Interviewer: What is the target, and where does the binder sit?

Designer: It is a rubrerythrin diiron-binding domain-containing protein from Bacteria division WOR-3, possibly just one domain of it. The site is a helical surface mixing hydrophobic, polar and charged side chains. All structures and binding effects here are computed predictions, not measurements.

Interviewer: The target sequence is: MKQSEAIKGLETALQAELNGIEFYRLAAEKTTDPKGKKVFEMLATDEYKHFETLQKQYASLTKKNEWEIIDVGEASALEGESPIYSLELKERVKGKHFEMTALSIGTLLESNSIDFYRRMKEESDDPAAVKLYSQLQKWEEGHLEALTKQLNLIKEEYWAEQRFSPLF

The starting 70-residue minibinder is: MDRRDESFSAFPNFNYIEAKQLLDILKQVPDGGISEEAIERLERRLERAKNGMTPEEFRQFLRQLLELLE

How do they meet?

Designer: Mainly through binder helices 2 and 4. Helix 2 hydrogen-bonds to target Asn19 and Asn112 and covers target Ile105 and Leu108. Helix 4 lies along target Glu22, Phe23, Leu26, Lys30 and Phe98.

Interviewer: Does the F58Y mutant hold the target more tightly?

Designer: Seemingly yes, by prediction, and it becomes the current lead. Either ring, on helix 4, rests against target Asn19, and binder Phe11 gains contact with target Arg119. The added hydroxyl shows no hydrogen bond to the target, so the cause is unclear.

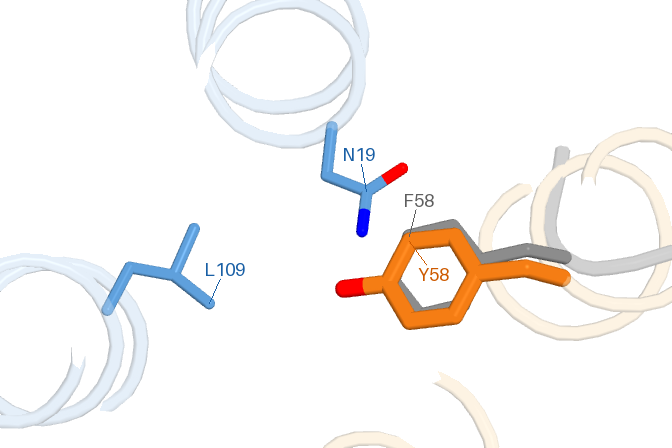
F58Y beside target Asn19 and Leu109, with the old side chain gray, the new one orange and target residues blue. Dashes in these pictures mark polar contacts in a single prediction; the discussion ignores those that don't recur across predictions.

Interviewer: Would R3K+L65H bind any differently from the current lead?

Designer: Yes, far more weakly in the prediction, with no reliable placement. Binder Arg3 in helix 1 has no lasting target contact, while Leu65 in helix 4 grazes target Ile105. A polar histidine may upset hydrophobic packing there, though neither substitution is isolated.

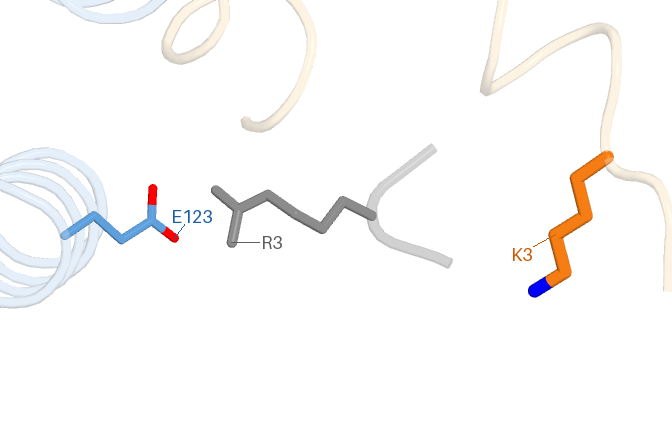
R3K near target Glu123, with the mutant overlaid on the earlier pose.

Interviewer: Is complex formation favoured or disfavoured by N15D?

Designer: Disfavoured, as modelled. This helix 2 position still hydrogen-bonds to target Asn19, but binder Leu62 loses target Leu26. The spot may prefer a small neutral amide, since a charge costs more to shield from water.

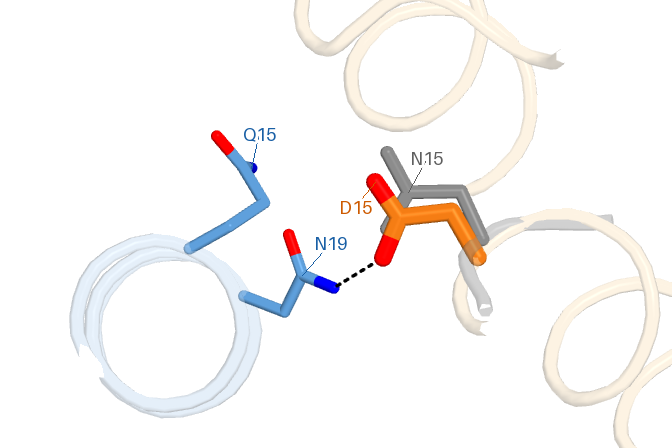
N15D beside target Gln15 and Asn19.

Interviewer: Does binding rise after G33Y?

Designer: No, predicted binding stays flat. The loop glycine has no regular partner, whereas the tyrosine meets target His97, as binder Pro30 now does. Extra contact need not bring a benefit, and the glycine stays.

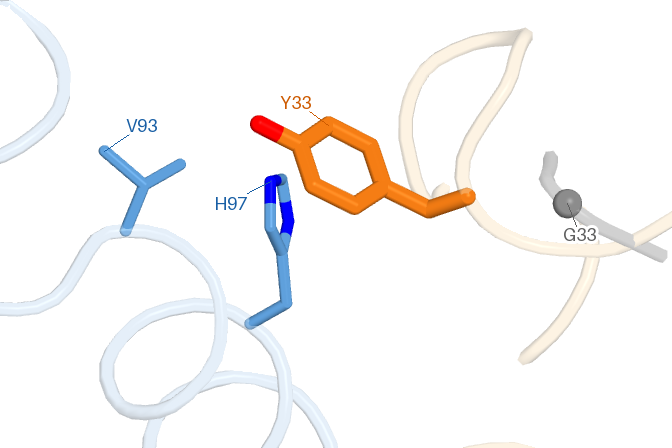
G33Y beside target Val93 and His97.

Interviewer: Is P55H a gain-of-affinity substitution?

Designer: No, computed affinity is about unchanged. In helix 4, proline leans on target Gln15; histidine instead touches target Leu18 and hydrogen-bonds to target Asn19. It may be an even trade, and it is not kept.

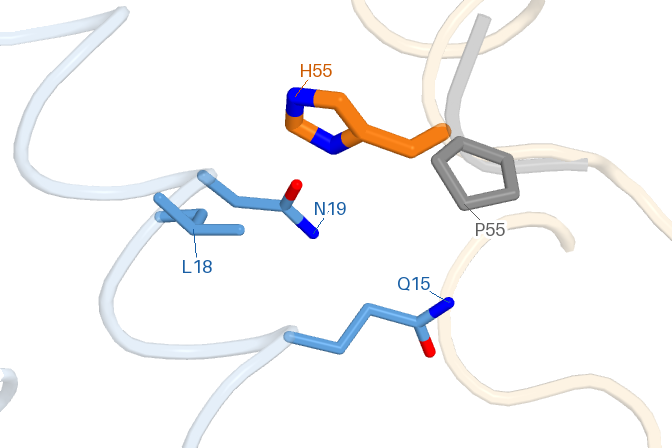
P55H beside target Gln15, Leu18 and Asn19.

Interviewer: Does S7Y+F8E+D31N+R59E grip more tightly?

Designer: Seemingly not; its modelled grip loosens greatly. Binder position 7 in helix 1 stops brushing target Arg119, loop positions 8 and 31 leave target Met120 and His97 respectively, and binder Phe11 loses target Phe116 and Arg119. On helix 4, glutamate replaces arginine beside target Glu22. Repulsion plausibly contributes, but the four effects cannot be separated.

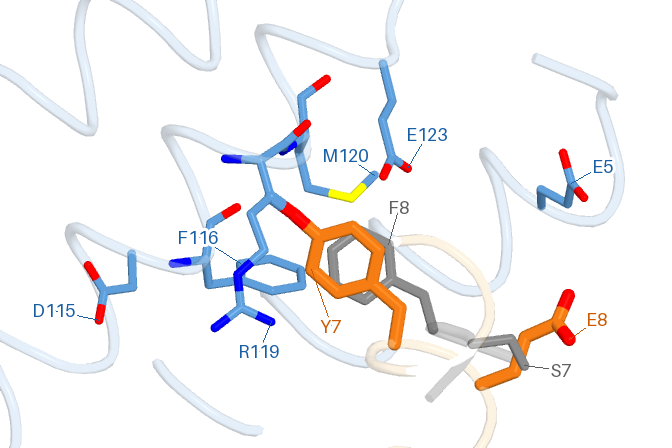
F8E and S7Y near target Phe116, Arg119 and Met120, with the old binder overlaid on the new pose.

Interviewer: Would R59Y+L66D change how well it binds?

Designer: Yes, expected binding is much weaker, and no trustworthy arrangement emerges. In the current lead's helix 4, Arg59 meets target Glu22, and Leu66 nestles against target Phe23, Leu26 and Lys30. Aspartate probably suits that largely greasy patch poorly, although losing the arginine could also matter.

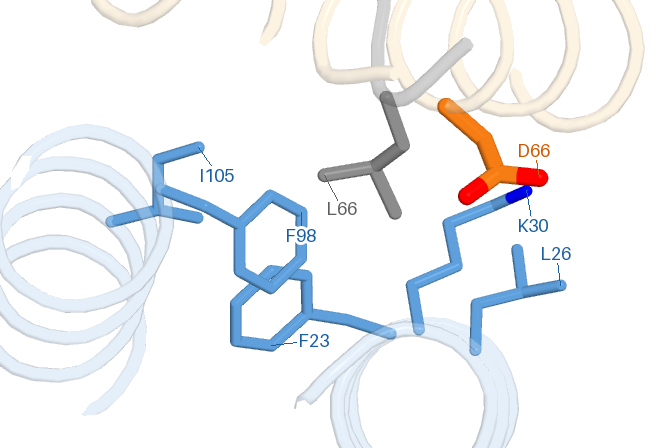
L66D near target Phe23, Leu26, Lys30 and Phe98, with the mutant overlaid on the earlier pose.

Interviewer: Does F11L favour or disfavour the complex?

Designer: Neither, by prediction. The loop phenylalanine touches target Thr12, Phe116 and Arg119, while leucine finds no consistent partner. Those contacts appear dispensable, though the current lead keeps Phe11.

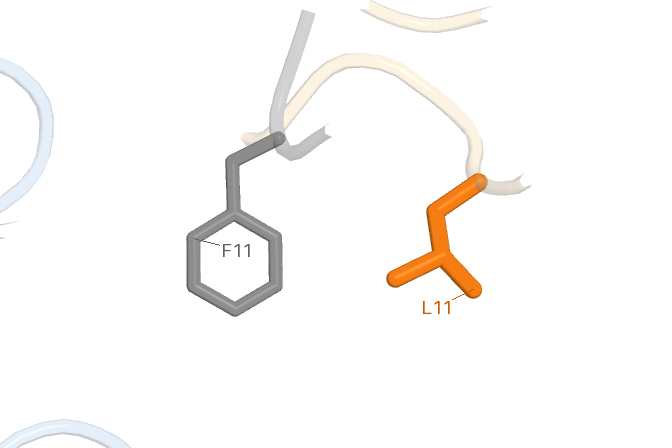
F11L with the old binder overlaid on the new pose and no target residue near enough to draw.

Interviewer: Tell me whether binding rises after F8Y+N15H.

Designer: No, computed binding falls sharply. Binder Tyr8 retains target Met120 and adds target Gly9 and Glu123. Binder His15 keeps the hydrogen bond to target Asn19, but binder Leu62 loses target Glu22 and Leu26. The echo of N15D suggests that replacing the asparagine disturbs how helix 4 sits.

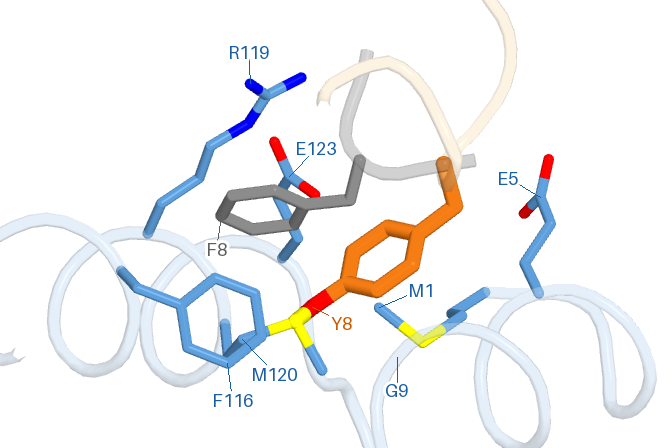
F8Y near target Gly9, Met120 and Glu123.

Interviewer: Is F8K+Q21Y a gain-of-affinity pair?

Designer: No, it greatly reduces predicted affinity. Binder position 8 leaves target Met120. On helix 2, Tyr21 touches target Leu108 and Asn112 but lacks glutamine's hydrogen bond to the latter, and binder Glu18 loses its bond there too. Binder Phe11 and Val29 lose target Phe116 and Thr101 respectively. The bulky ring may disrupt a polar fit, though the lysine could share responsibility.

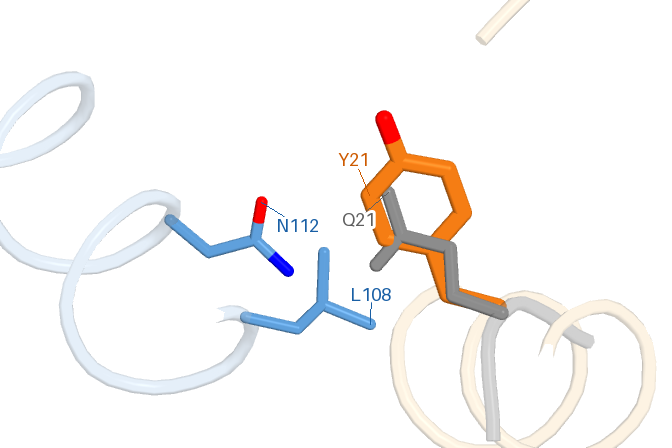
Q21Y beside target Leu108 and Asn112.

Interviewer: Does L66Y+L69G hold on more tightly?

Designer: Seemingly not; its predicted hold is far looser, without a dependable binding position. Binder Leu66 normally covers target Phe23, Leu26 and Lys30, and Leu69, further along helix 4, covers target Phe98 and Thr101. Tyrosine may be too large and polar here, while glycine removes a side chain and tends to destabilize helices.

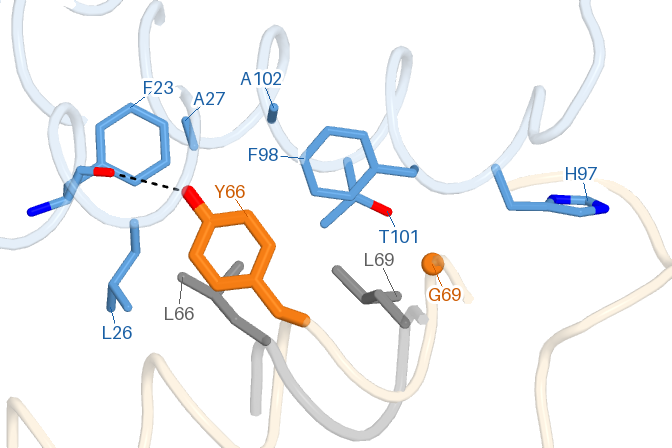
L66Y and L69G near target Phe23, Leu26, Phe98 and Thr101.

Interviewer: Would F14L bind any differently?

Designer: No, essentially no differently in the model. This helix 2 position keeps target Ala16 and swaps target Thr12 for Gln15. Binder Leu66 gains target Phe98, while binder Glu18 loses its hydrogen bond to target Asn112. Either hydrophobic side chain seems adequate, and phenylalanine stays.

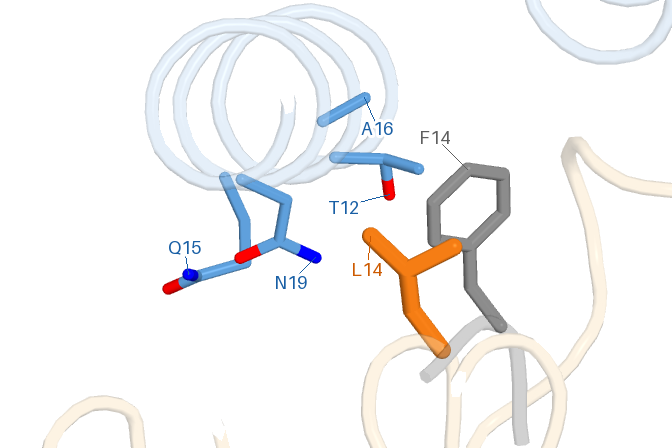
F14L beside target Thr12, Gln15 and Ala16.

Interviewer: Is complex formation favoured or disfavoured by F8Y+L22M?

Designer: Neither; predicted formation is unaffected, so the pair is dropped. Binder position 8 moves from target Met120 to Phe116 and Arg119, which binder Phe11 leaves for target Lys8. On helix 2, Met22 keeps target Ile105 and trades target Leu108 for Leu109. Tolerance of F8Y here casts more suspicion on N15H in the earlier pair.

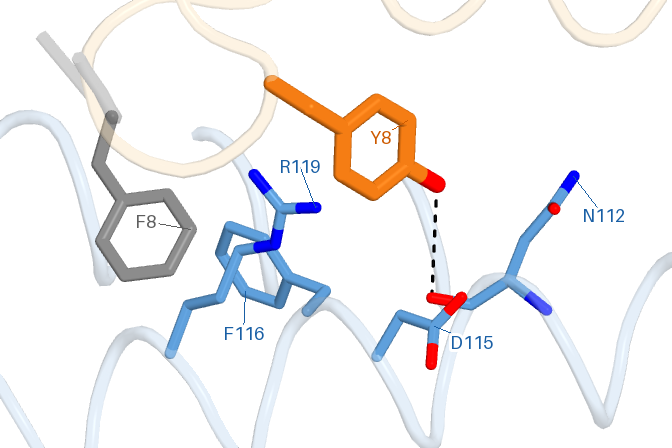
F8Y near target Phe116 and Arg119, with the old binder overlaid on the new pose.

Interviewer: Does binding rise after F8L+E70I?

Designer: No, modelled binding stays level, and neither is kept. Binder position 8 loses target Met120. At the binder's tail, Ile70 still touches target Lys30 but cannot form a salt bridge. Its backbone hydrogen-bonds to target Lys94, and binder Glu67 takes over the bridge, which may compensate.

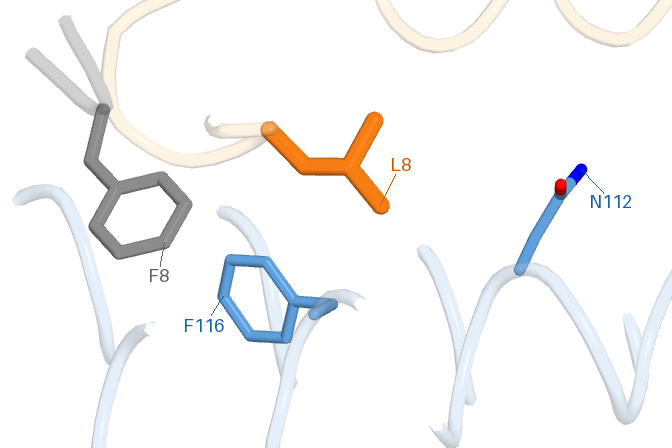
F8L near target Asn112 and Phe116, with the old binder overlaid on the new pose.

Interviewer: Is D5L+L22I+I25V+E67D a gain-of-affinity combination?

Designer: Yes, computed affinity improves, and all four enter the current lead. On helix 4, Asp67 forms a salt bridge with target Lys30, which glutamate only skims. On helix 2, Ile22 keeps target Ile105 and exchanges target Leu108 for Leu109, while Val25 retains target Ser104, Ile105 and Leu108. Position 5 in helix 1 has no stable contact either way.

Elsewhere, binder Leu66 gains target Phe98, binder Phe11 swaps target Arg119 for Lys8, and binder Glu18 and Leu62 lose target Asn112 and Leu26 respectively. Charge pairing and repacking may both help, but no single substitution earns the credit.

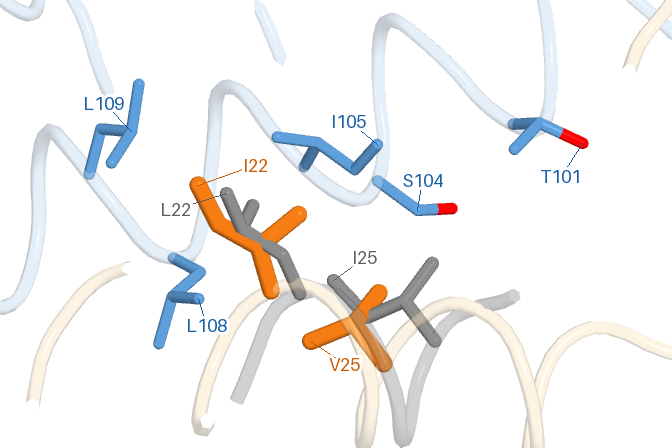
I25V and L22I near target Ser104, Ile105, Leu108 and Leu109.

Interviewer: Does L26M+E70Q hold the target more tightly?

Designer: Seemingly yes, as predicted, and both join the current lead. Met26 in helix 2 settles against target Thr101, which leucine scarcely reaches. Binder Glu70 only grazes target Lys30, whereas Gln70 hydrogen-bonds to that lysine's backbone, lies against it and target Phe98, and bonds through its own backbone to target Lys94.

Binder Leu62 regains target Leu26, while binder Arg63 loses its salt bridge to target Glu22. Methionine's reach and glutamine's ability to donate hydrogen bonds may both contribute.

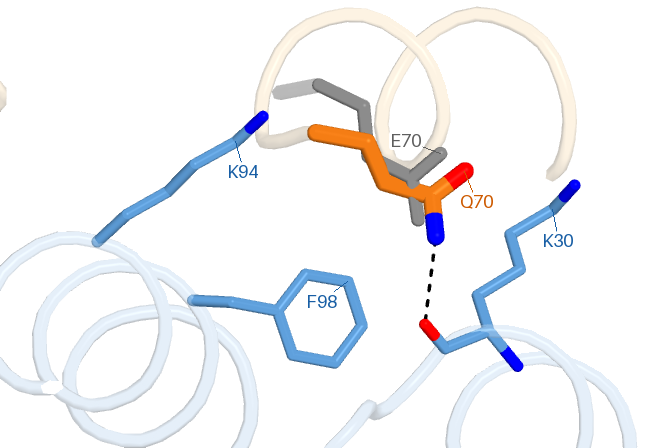
E70Q beside target Lys30, Lys94 and Phe98.

Interviewer: Would F11L+Y58F bind any differently?

Designer: No, expected binding is essentially the same, so the current lead stands. Binder positions 11 and 58 still touch target Thr12 and Asn19 respectively. The hydroxyl seems unnecessary in this setting despite the earlier gain, although F11L could mask an effect.

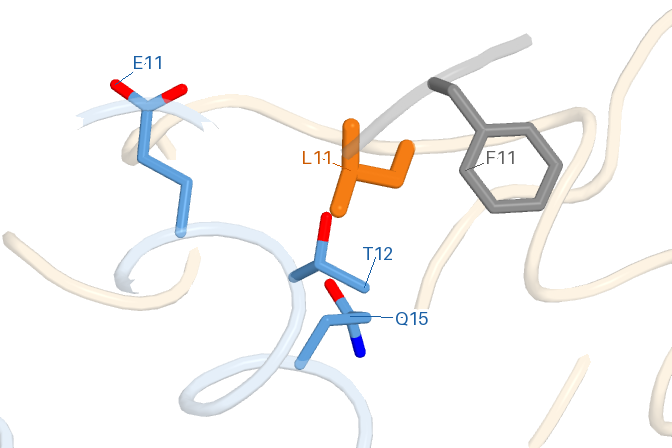
F11L near target Glu11, Thr12 and Gln15, with the old binder overlaid on the new pose.

Interviewer: Which design is best overall?

Designer: The one carrying D5L+L22I+I25V+L26M+F58Y+E67D+E70Q: MDRRLESFSAFPNFNYIEAKQILDVMKQVPDGGISEEAIERLERRLERAKNGMTPEEYRQFLRQLLDLLQ

It is predicted to bind far better than the start, with a confidently modelled interface. In this complex, binder Leu5 meets target Leu18 and Phe51, and binder Phe8 meets target Leu14, Phe51, Gln55 and Tyr58. That end of the binder changes partners between mutants, so its contribution is uncertain.

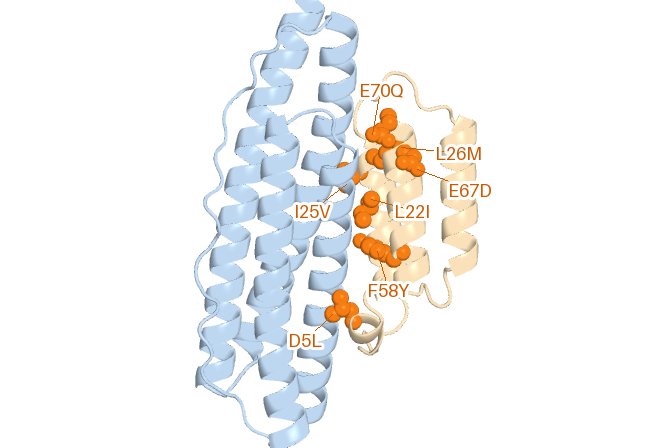
The whole final complex, with the target pale blue, the binder pale orange and side chains that differ from the start as orange spheres.

Interviewer: What does this target want from a binder?

Designer: The predictions favour two helices with hydrophobic centres and well-matched polar neighbours. On binder helix 4, that means leucines at 62, 66 and 69 over target Phe23, Leu26 and Phe98, plus an aromatic ring at binder position 58. On helix 2, it means Ile22, Val25 and Met26 along target Thr101, Ile105 and Leu108.

For polar contacts, they favour binder Asn15 and Glu18 at target Asn19, binder Gln21 at target Asn112, and binder Asp67 and Gln70 at target Lys30. Several of these preferences rest on combined substitutions or contacts alone. Binder positions 11, 14, 33 and 55 tolerate the replacements tried.

The predictions argue against aspartate at binder position 15. With less certainty about individual blame, they also discourage histidine at 15 or 65, tyrosine at 21, aspartate or tyrosine at 66, glycine at 69, and a negative charge facing target Glu22.